Student: The surface in question is a patch of loops, bordered by strands and a short helical stretch, on trans-2,3-dihydro-3-hydroxyanthranilate isomerase from Actinomycetota. The binder is an antibody Fv.

The target sequence is: MRVDIAWWDLDGTSATIDALRTHLRDGAAGPWAEVPGLRLKFWMADRDRNRWGAVMLWENDRPAELPPNLAAGLIGHPPNHRMSFEIEATVEGRYSHPGLDGLGPALET

The starting design is: VH: QVQLQESGPGLVKPSQTLSLTCSFSGFSLSTLGMLVGWIRQPSGKGLEWLAHIYSDDAKVYNPSLKSRLTISKDTSKNQVSLKITSVTAADTAVYFCARSNEDLMAFESWGQGTLVTVSS VL: DIQMTQSTSSLSASVGDRVTITCRASQSLFPFLNWYQQKPGKAVKLLIYWASNLESGVPSRFSGSGSGTDYTLTISSLQQEDFATYFCQQGYSYPLTFGQGTKLEIK

Computed backbone of the complex, before any changes:
Amino acid sequence: MRVDIAWWDLDGTSATIDALRTHLRDGAAGPWAEVPGLRLKFWMADRDRNRWGAVMLWENDRPAELPPNLAAGLIGHPPNHRMSFEIEATVEGRYSHPGLDGLGPALET
Amino acid sequence: QVQLQESGPGLVKPSQTLSLTCSFSGFSLSTLGMLVGWIRQPSGKGLEWLAHIYSDDAKVYNPSLKSRLTISKDTSKNQVSLKITSVTAADTAVYFCARSNEDLMAFESWGQGTLVTVSS
Amino acid sequence: DIQMTQSTSSLSASVGDRVTITCRASQSLFPFLNWYQQKPGKAVKLLIYWASNLESGVPSRFSGSGSGTDYTLTISSLQQEDFATYFCQQGYSYPLTFGQGTKLEIK
Repeated sequence: MRVDIAWWDLDGTSATIDALRTHLRDGAAGPWAEVPGLRLKFWMADRDRNRWGAVMLWENDRPAELPPNLAAGLIGHPPNHRMSFEIEATVEGRYSHPGLDGLGPALET
Repeated sequence: QVQLQESGPGLVKPSQTLSLTCSFSGFSLSTLGMLVGWIRQPSGKGLEWLAHIYSDDAKVYNPSLKSRLTISKDTSKNQVSLKITSVTAADTAVYFCARSNEDLMAFESWGQGTLVTVSS
Repeated sequence: DIQMTQSTSSLSASVGDRVTITCRASQSLFPFLNWYQQKPGKAVKLLIYWASNLESGVPSRFSGSGSGTDYTLTISSLQQEDFATYFCQQGYSYPLTFGQGTKLEIK
């Protein structure tokens, strides 16, 4: 399993967290449900530091063909930060998603 | 300063394999989200996208040519290669390589192109 | 596949004119529409990305607009160096596709 993380500093752009939230609400998330191998995607914001981003959890390597990066198009540049990691372990918390518990090479039997 | 340059054989006979190389500087295909693409233009005609290769070695081909195309990279040499098998006169074009990234899906920087003629 | 149509293949204009070049997509693309300039013997140049964003180093007389299926490139006051062929391109989905081009010529 792999995790991809991407996020923007919105300072100096015309983009706002409220505008990006509205585009997400208006259906920008829908195409991601059809992506092969995508276990989970969530979008994230930090209002204090004026940041927007997303995290993608992949069963394997990501496919080459992905939905358009709507956030990049709206913000006007690629993510300031982009990182990719292999997942070593997962654990289910009290309010967890049941399908994500016990994953990763450290915990899989 | 990003620079890309195509090199190719100039002349290729029908049924042979066309091999092209893109040499570039000012960026690296080791950078996450970076990609190089190939585009061609027959004389007096429009532009046709052929293939992309990503920094993680993911590859996408134009379905109309997919069975004949092979894209590859050598990250340490800053090179990307394209092969087109079983060429015909329809493959005569100027061939360009260009840099993009997976978020932009536009071609930010282009080489000057190399003409390939398929003729007996 | 998404077809891109530039209905005008050639335009004649004079220095100082306001010029508009149009592009229509076979489906909604917003904002993933890009514009390029091609001159003979020169590398192709990205002008506008994502419908309306000006690429770094491109003069402010160039602008892009549009949404859905209909997009325009505008040159507000044509300069001599702007005589070229202009292509639109969709970055929405593979295969990536281009318009046929609009050649802008000296009147």

How should I read the comparisons?

Tutor: Every structure and outcome here is a computed prediction, with no laboratory measurement behind it. Each round makes a replacement in the running best and is judged against it. HC and LC mark the binder's heavy and light chains, numbered sequentially along each chain, not by an antibody scheme.

Student: The first round is LC Y94N, in CDR-L3. How does it fare?

Tutor: It is computed to be unfavorable, so the starting design stays. Neither version can be placed reliably on the target, which leaves no contacts to explain why the small amide does worse than the aromatic ring.

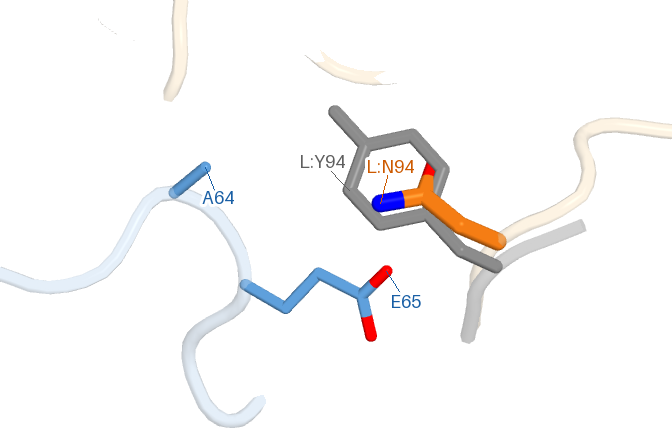
LC Y94N is shown with the old side chain in gray, the new one in orange, and target Ala64 and Glu65 in blue. These views use one predicted model apiece and draw its polar contacts as dashes; a bond that most other predictions lack is treated as absent in the text.

Student: What about HC Y54F, in CDR-H2?

Tutor: The calculation favors it, and it becomes the running best. The tyrosine version has no dependable placement, whereas HC Phe54 rests against target Arg62 and Ala64. The replacement removes only a hydroxyl, so a plausible reading is that this spot suits a ring but accommodates a polar tip poorly.

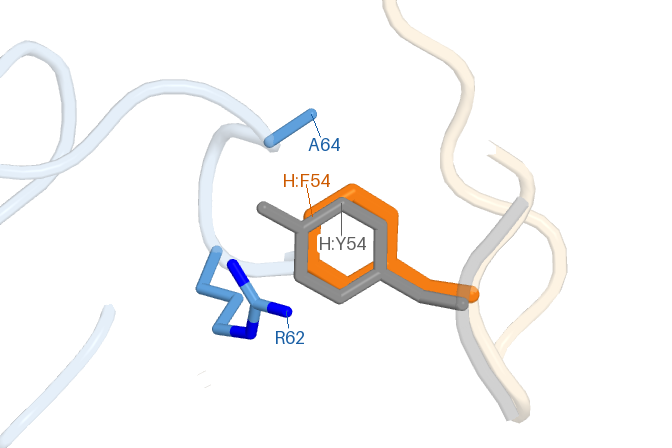
HC Y54F is shown with target Arg62 and Ala64.

Student: With HC Phe54 in place, what does HC K59V do in the same loop?

Tutor: It is computed to be about neutral and is not kept. Lysine only grazes target Ala64, and so does valine. With so little contact, the charge and length of this side chain seem to matter little.

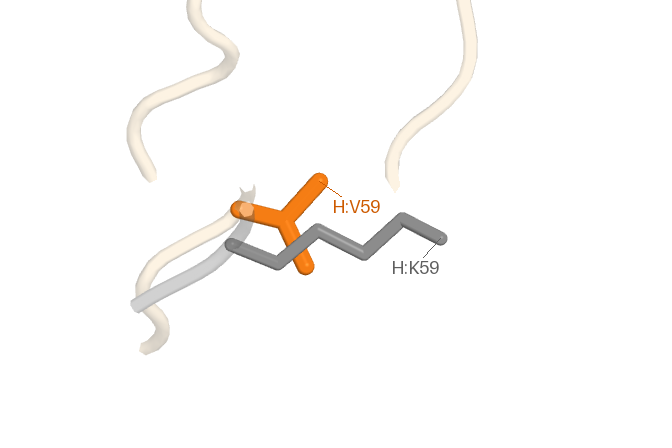
HC K59V is shown with no target residue close enough to be drawn.

Student: And HC L32S, in CDR-H1?

Tutor: That replacement is disfavored by the calculation. HC Leu32 lies against target Arg82, Met83 and Ser84 on a strand, and with serine the binder's placement becomes uncertain. This suggests that leucine's nonpolar bulk helps to seat the antibody.

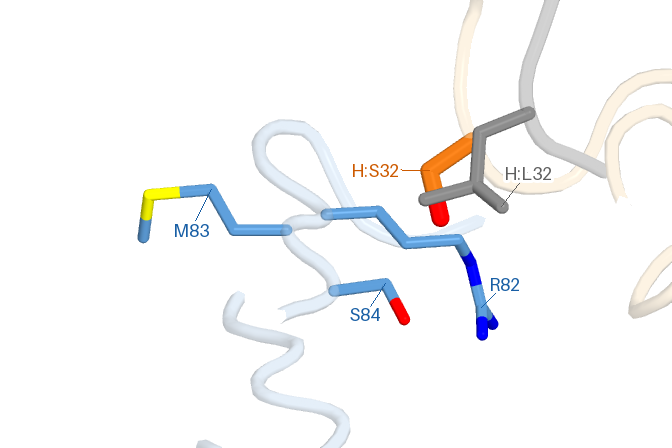
HC L32S is shown with target Arg82, Met83 and Ser84.

Student: Back in CDR-H2, how does HC V60A come out?

Tutor: It is computed to be favorable and joins HC Phe54 in the running best. Valine presses against target Ala64 and Glu65, while alanine only brushes them. A smaller side chain may let this target loop settle more comfortably, though the contacts alone do not explain the gain.

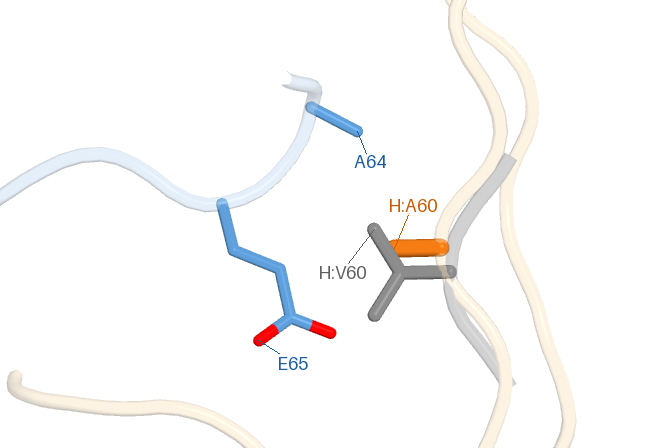
HC V60A is shown with target Ala64 and Glu65.

Student: What happens when LC Y94N is made on this running best?

Tutor: The calculation disfavors it here too. LC Tyr94 sits against target Glu65. Asparagine keeps that contact and adds a backbone hydrogen bond with the same residue, yet the design does worse. The broad ring may offer something that the hydrogen bond cannot repay.

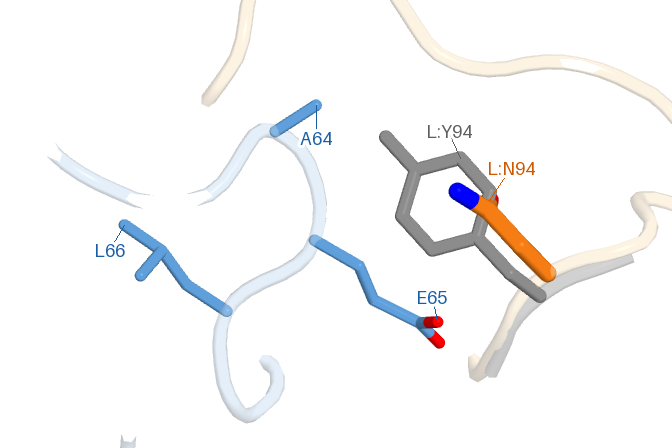
LC Y94N is shown with target Ala64, Glu65 and Leu66.

Student: And LC Y94L, at the same position?

Tutor: Leucine is also computed to be unfavorable, so tyrosine stays. Like asparagine, it contacts target Glu65 and gains a backbone hydrogen bond. Since a polar and a nonpolar substitute both fall short, I infer that tyrosine's size or flat shape matters, although the contacts do not show how.

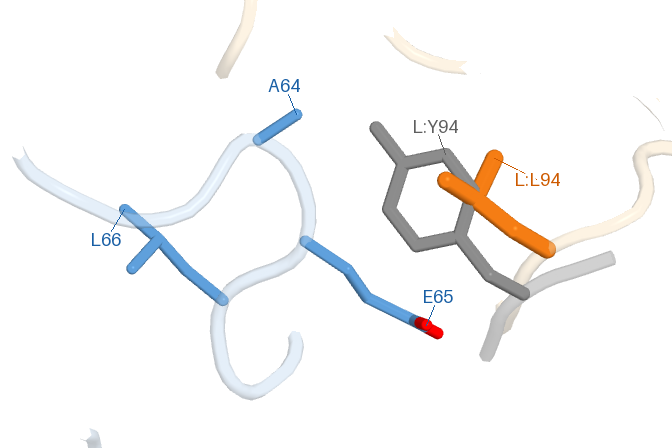
LC Y94L is shown with target Ala64, Glu65 and Leu66.

Student: How does HC L32E compare with the running best?

Tutor: It is disfavored by the calculation. Where leucine fits against target Arg82, Met83 and Ser84, glutamate only skims Arg82 and Ser84. An acid might be expected to pair with that arginine, but no salt bridge appears, so it seems to give up nonpolar contact for little return.

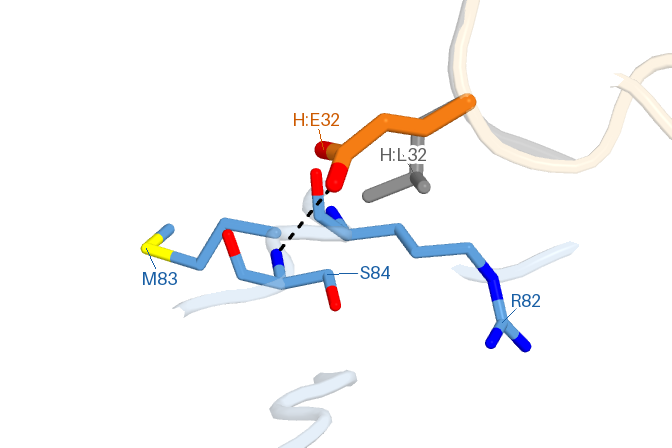
HC L32E is shown with target Arg82, Met83 and Ser84.

Student: The next round is LC N53K, in CDR-L2. What is the result?

Tutor: The calculation finds little difference, and asparagine stays. The longer lysine turns a glancing contact with target Gly76 into a closer one, while LC Phe32 loses its contact with target Gly73. These shifts may cancel, or both may be minor.

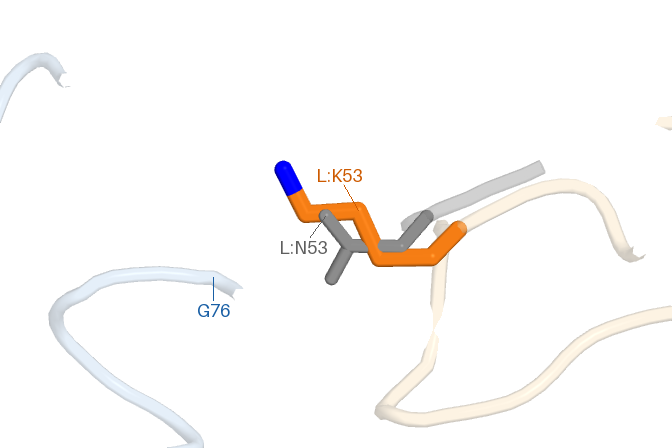
LC N53K is shown with target Gly76.

Student: What does HC N101D do, in CDR-H3?

Tutor: It is favored by the calculation and is carried forward. Asparagine hardly reaches target Pro78, whereas aspartate rests against it and forms a salt bridge with target Arg82. Nearby, HC Leu32 gains a backbone hydrogen bond to that arginine, and HC Glu102 gives up its salt bridge to it. Aspartate is nearly the same size as asparagine, so the likely benefit is a negative charge better placed to meet the arginine.

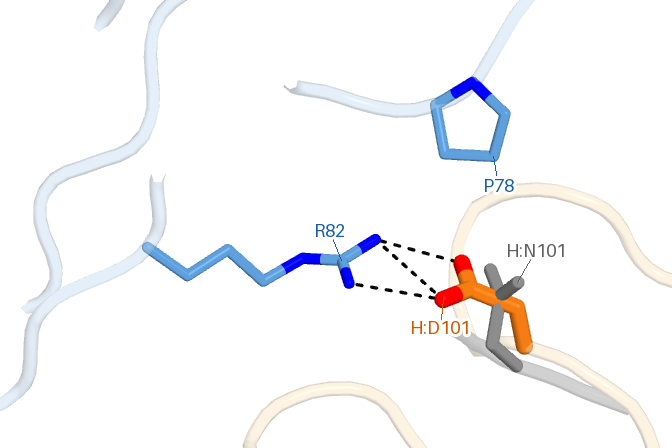
HC N101D is shown with target Pro78 and Arg82.

Student: And HC D103E, a little further along that loop?

Tutor: It is computed to be strongly unfavorable. HC Asp103 forms a hydrogen bond to target Asn69, nestles against Asn69, Pro78 and Pro79, and makes a salt bridge with Arg82. Glutamate keeps the hydrogen bond and still touches the prolines and the arginine, but the salt bridge is gone.

The disturbance also spreads. HC Leu32 loses its backbone hydrogen bond to target Arg82, HC Asp56 its salt bridge with target Arg2, and HC Asp101 its contact with target Pro78. As the charge is unchanged, the extra methylene probably upsets a close fit.

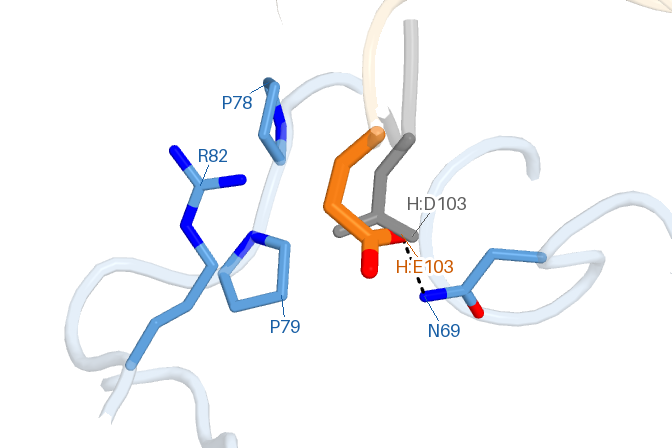
HC D103E is shown with target Asn69, Pro78, Pro79 and Arg82.

Student: How about LC N53H?

Tutor: It is neither favored nor disfavored to any clear degree, and the running best is unchanged. Histidine makes fuller contact with target Gly76 than asparagine does, just as lysine does. More contact at this spot appears to be worth little.

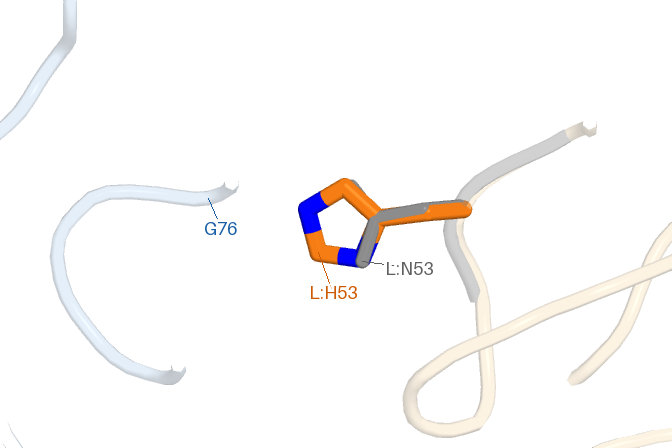
LC N53H is shown with target Gly76.

Student: What comes of HC D56E, in CDR-H2?

Tutor: The calculation disfavors it. HC Asp56 forms salt bridges with target Arg2 and Arg62. Glutamate loses them and ends up near target Asp4, a like charge. The backbone hydrogen bond between HC Leu32 and target Arg82 also goes, as do the contacts of HC Asp103 with target Pro78 and LC Phe32 with target Gly73. The longer side chain seems to carry its charge from an attractive spot to a repulsive one.

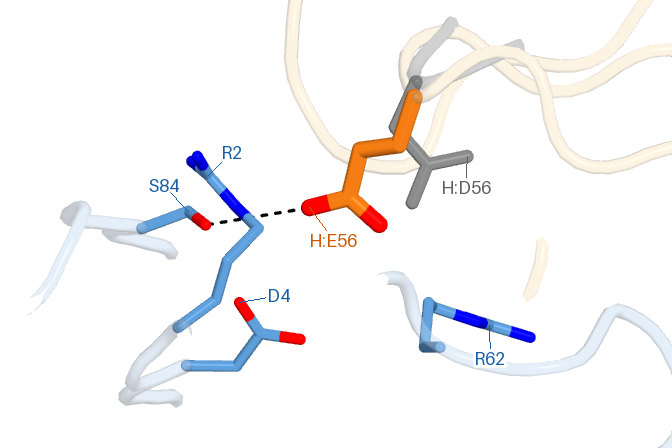
HC D56E is shown with target Arg2, Asp4, Arg62 and Ser84.

Student: LC Y49S falls in the framework. What is its effect?

Tutor: It is computed to be roughly neutral and is not adopted. Tyrosine forms a hydrogen bond to the backbone of target Gly76, while serine makes no lasting contact. LC Phe32 gains contact with target Asn69 and loses it with Gly73, and HC Asp103 slips off target Pro78. The tyrosine's hydrogen bond looks dispensable, or else the rearrangement makes up for it.

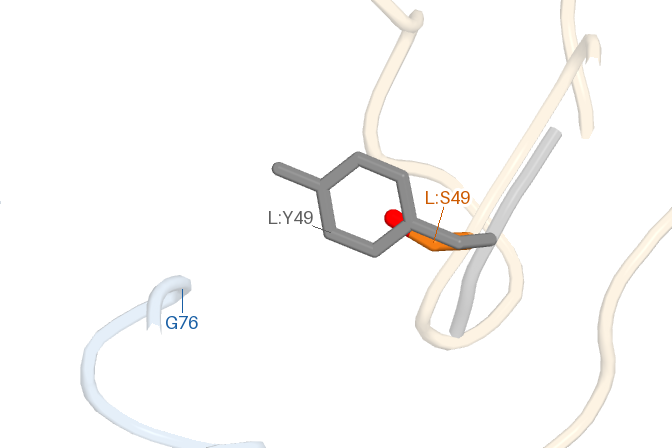
LC Y49S is shown with target Gly76.

Student: How does HC E102D, in CDR-H3, turn out?

Tutor: This replacement is computed to be unfavorable. Either acid forms a salt bridge with target Arg62, but with the shorter one, HC Asp56 loses its bridge to target Arg2. Perhaps reaching the arginine with less length pulls the surrounding charged groups out of line.

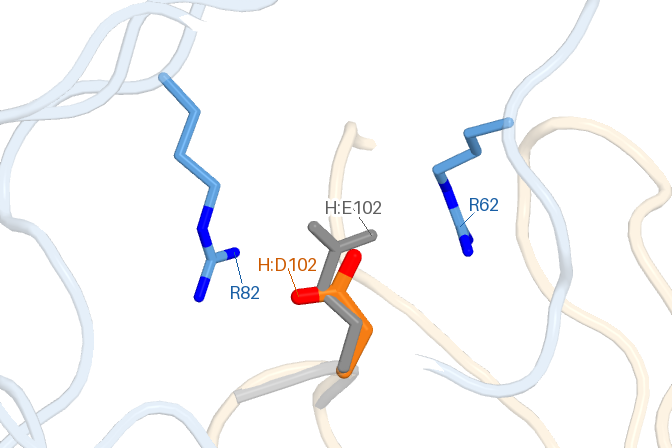
HC E102D is shown with target Arg62 and Arg82.

Student: And HC L32S, made on the present running best?

Tutor: Once more it is disfavored by the calculation. Serine keeps the backbone hydrogen bond and the contact with target Arg82, but lacks leucine's reach to Met83 and Ser84. Elsewhere, HC Asp56 gains close contact with target Arg2, and LC Tyr49 loses its hydrogen bond to target Gly76. Together with the glutamate result, this points to a need for nonpolar bulk across the strand.

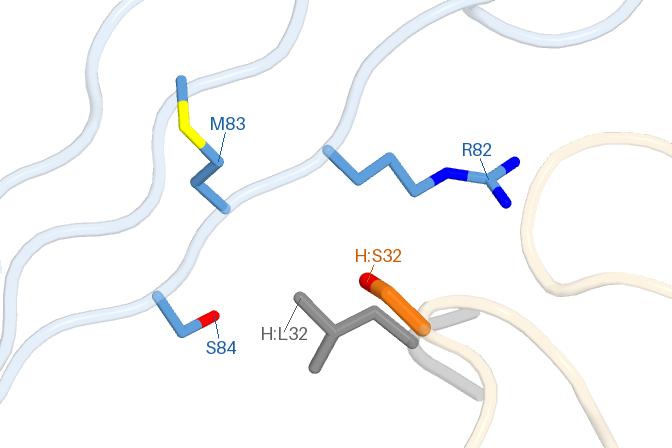
HC L32S is shown beside target Arg82, Met83 and Ser84.

Student: Which design comes out best overall?

Tutor: The one carrying HC Y54F + V60A + N101D, with the LC unchanged. The calculation favors it over the start by a wide margin, although its predicted interface is only moderately confident.

Its sequence is: VH: QVQLQESGPGLVKPSQTLSLTCSFSGFSLSTLGMLVGWIRQPSGKGLEWLAHIFSDDAKAYNPSLKSRLTISKDTSKNQVSLKITSVTAADTAVYFCARSDEDLMAFESWGQGTLVTVSS VL: DIQMTQSTSSLSASVGDRVTITCRASQSLFPFLNWYQQKPGKAVKLLIYWASNLESGVPSRFSGSGSGTDYTLTISSLQQEDFATYFCQQGYSYPLTFGQGTKLEIK

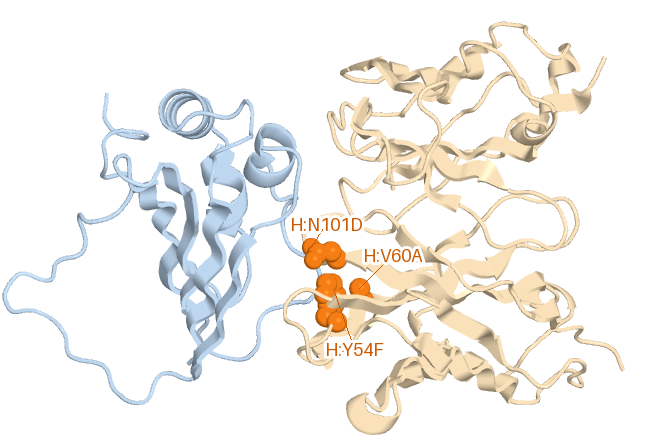
The whole final complex is shown with the target in pale blue, the binder in pale orange, and the side chains that differ from the start as orange spheres.

Student: So what does this target want from a binder?

Tutor: The predictions favor acids of particular lengths facing its arginines. HC Asp101 and Asp103 pair with target Arg82, HC Glu102 with target Arg62, and HC Asp56 with target Arg2 and Arg62.

Around those charges, they favor nonpolar and aromatic side chains: HC Leu32 across the target strand from Arg82 to Ser84, HC Phe54 against target Arg62 and Ala64, and LC Tyr94 against target Glu65, with a small alanine at HC 60. LC Pro31, Phe32, Trp50 and Tyr92 cover parts of the target between Pro68 and His77 in the model, but no round tests them. HC 59, LC 49 and LC 53 tolerate the replacements tried without benefiting.

The predictions argue against serine or glutamate at HC 32, the extra hydroxyl at HC 54, and losing the ring at LC 94. They also argue against treating aspartate and glutamate as interchangeable at HC 56, HC 102 and, above all, HC 103.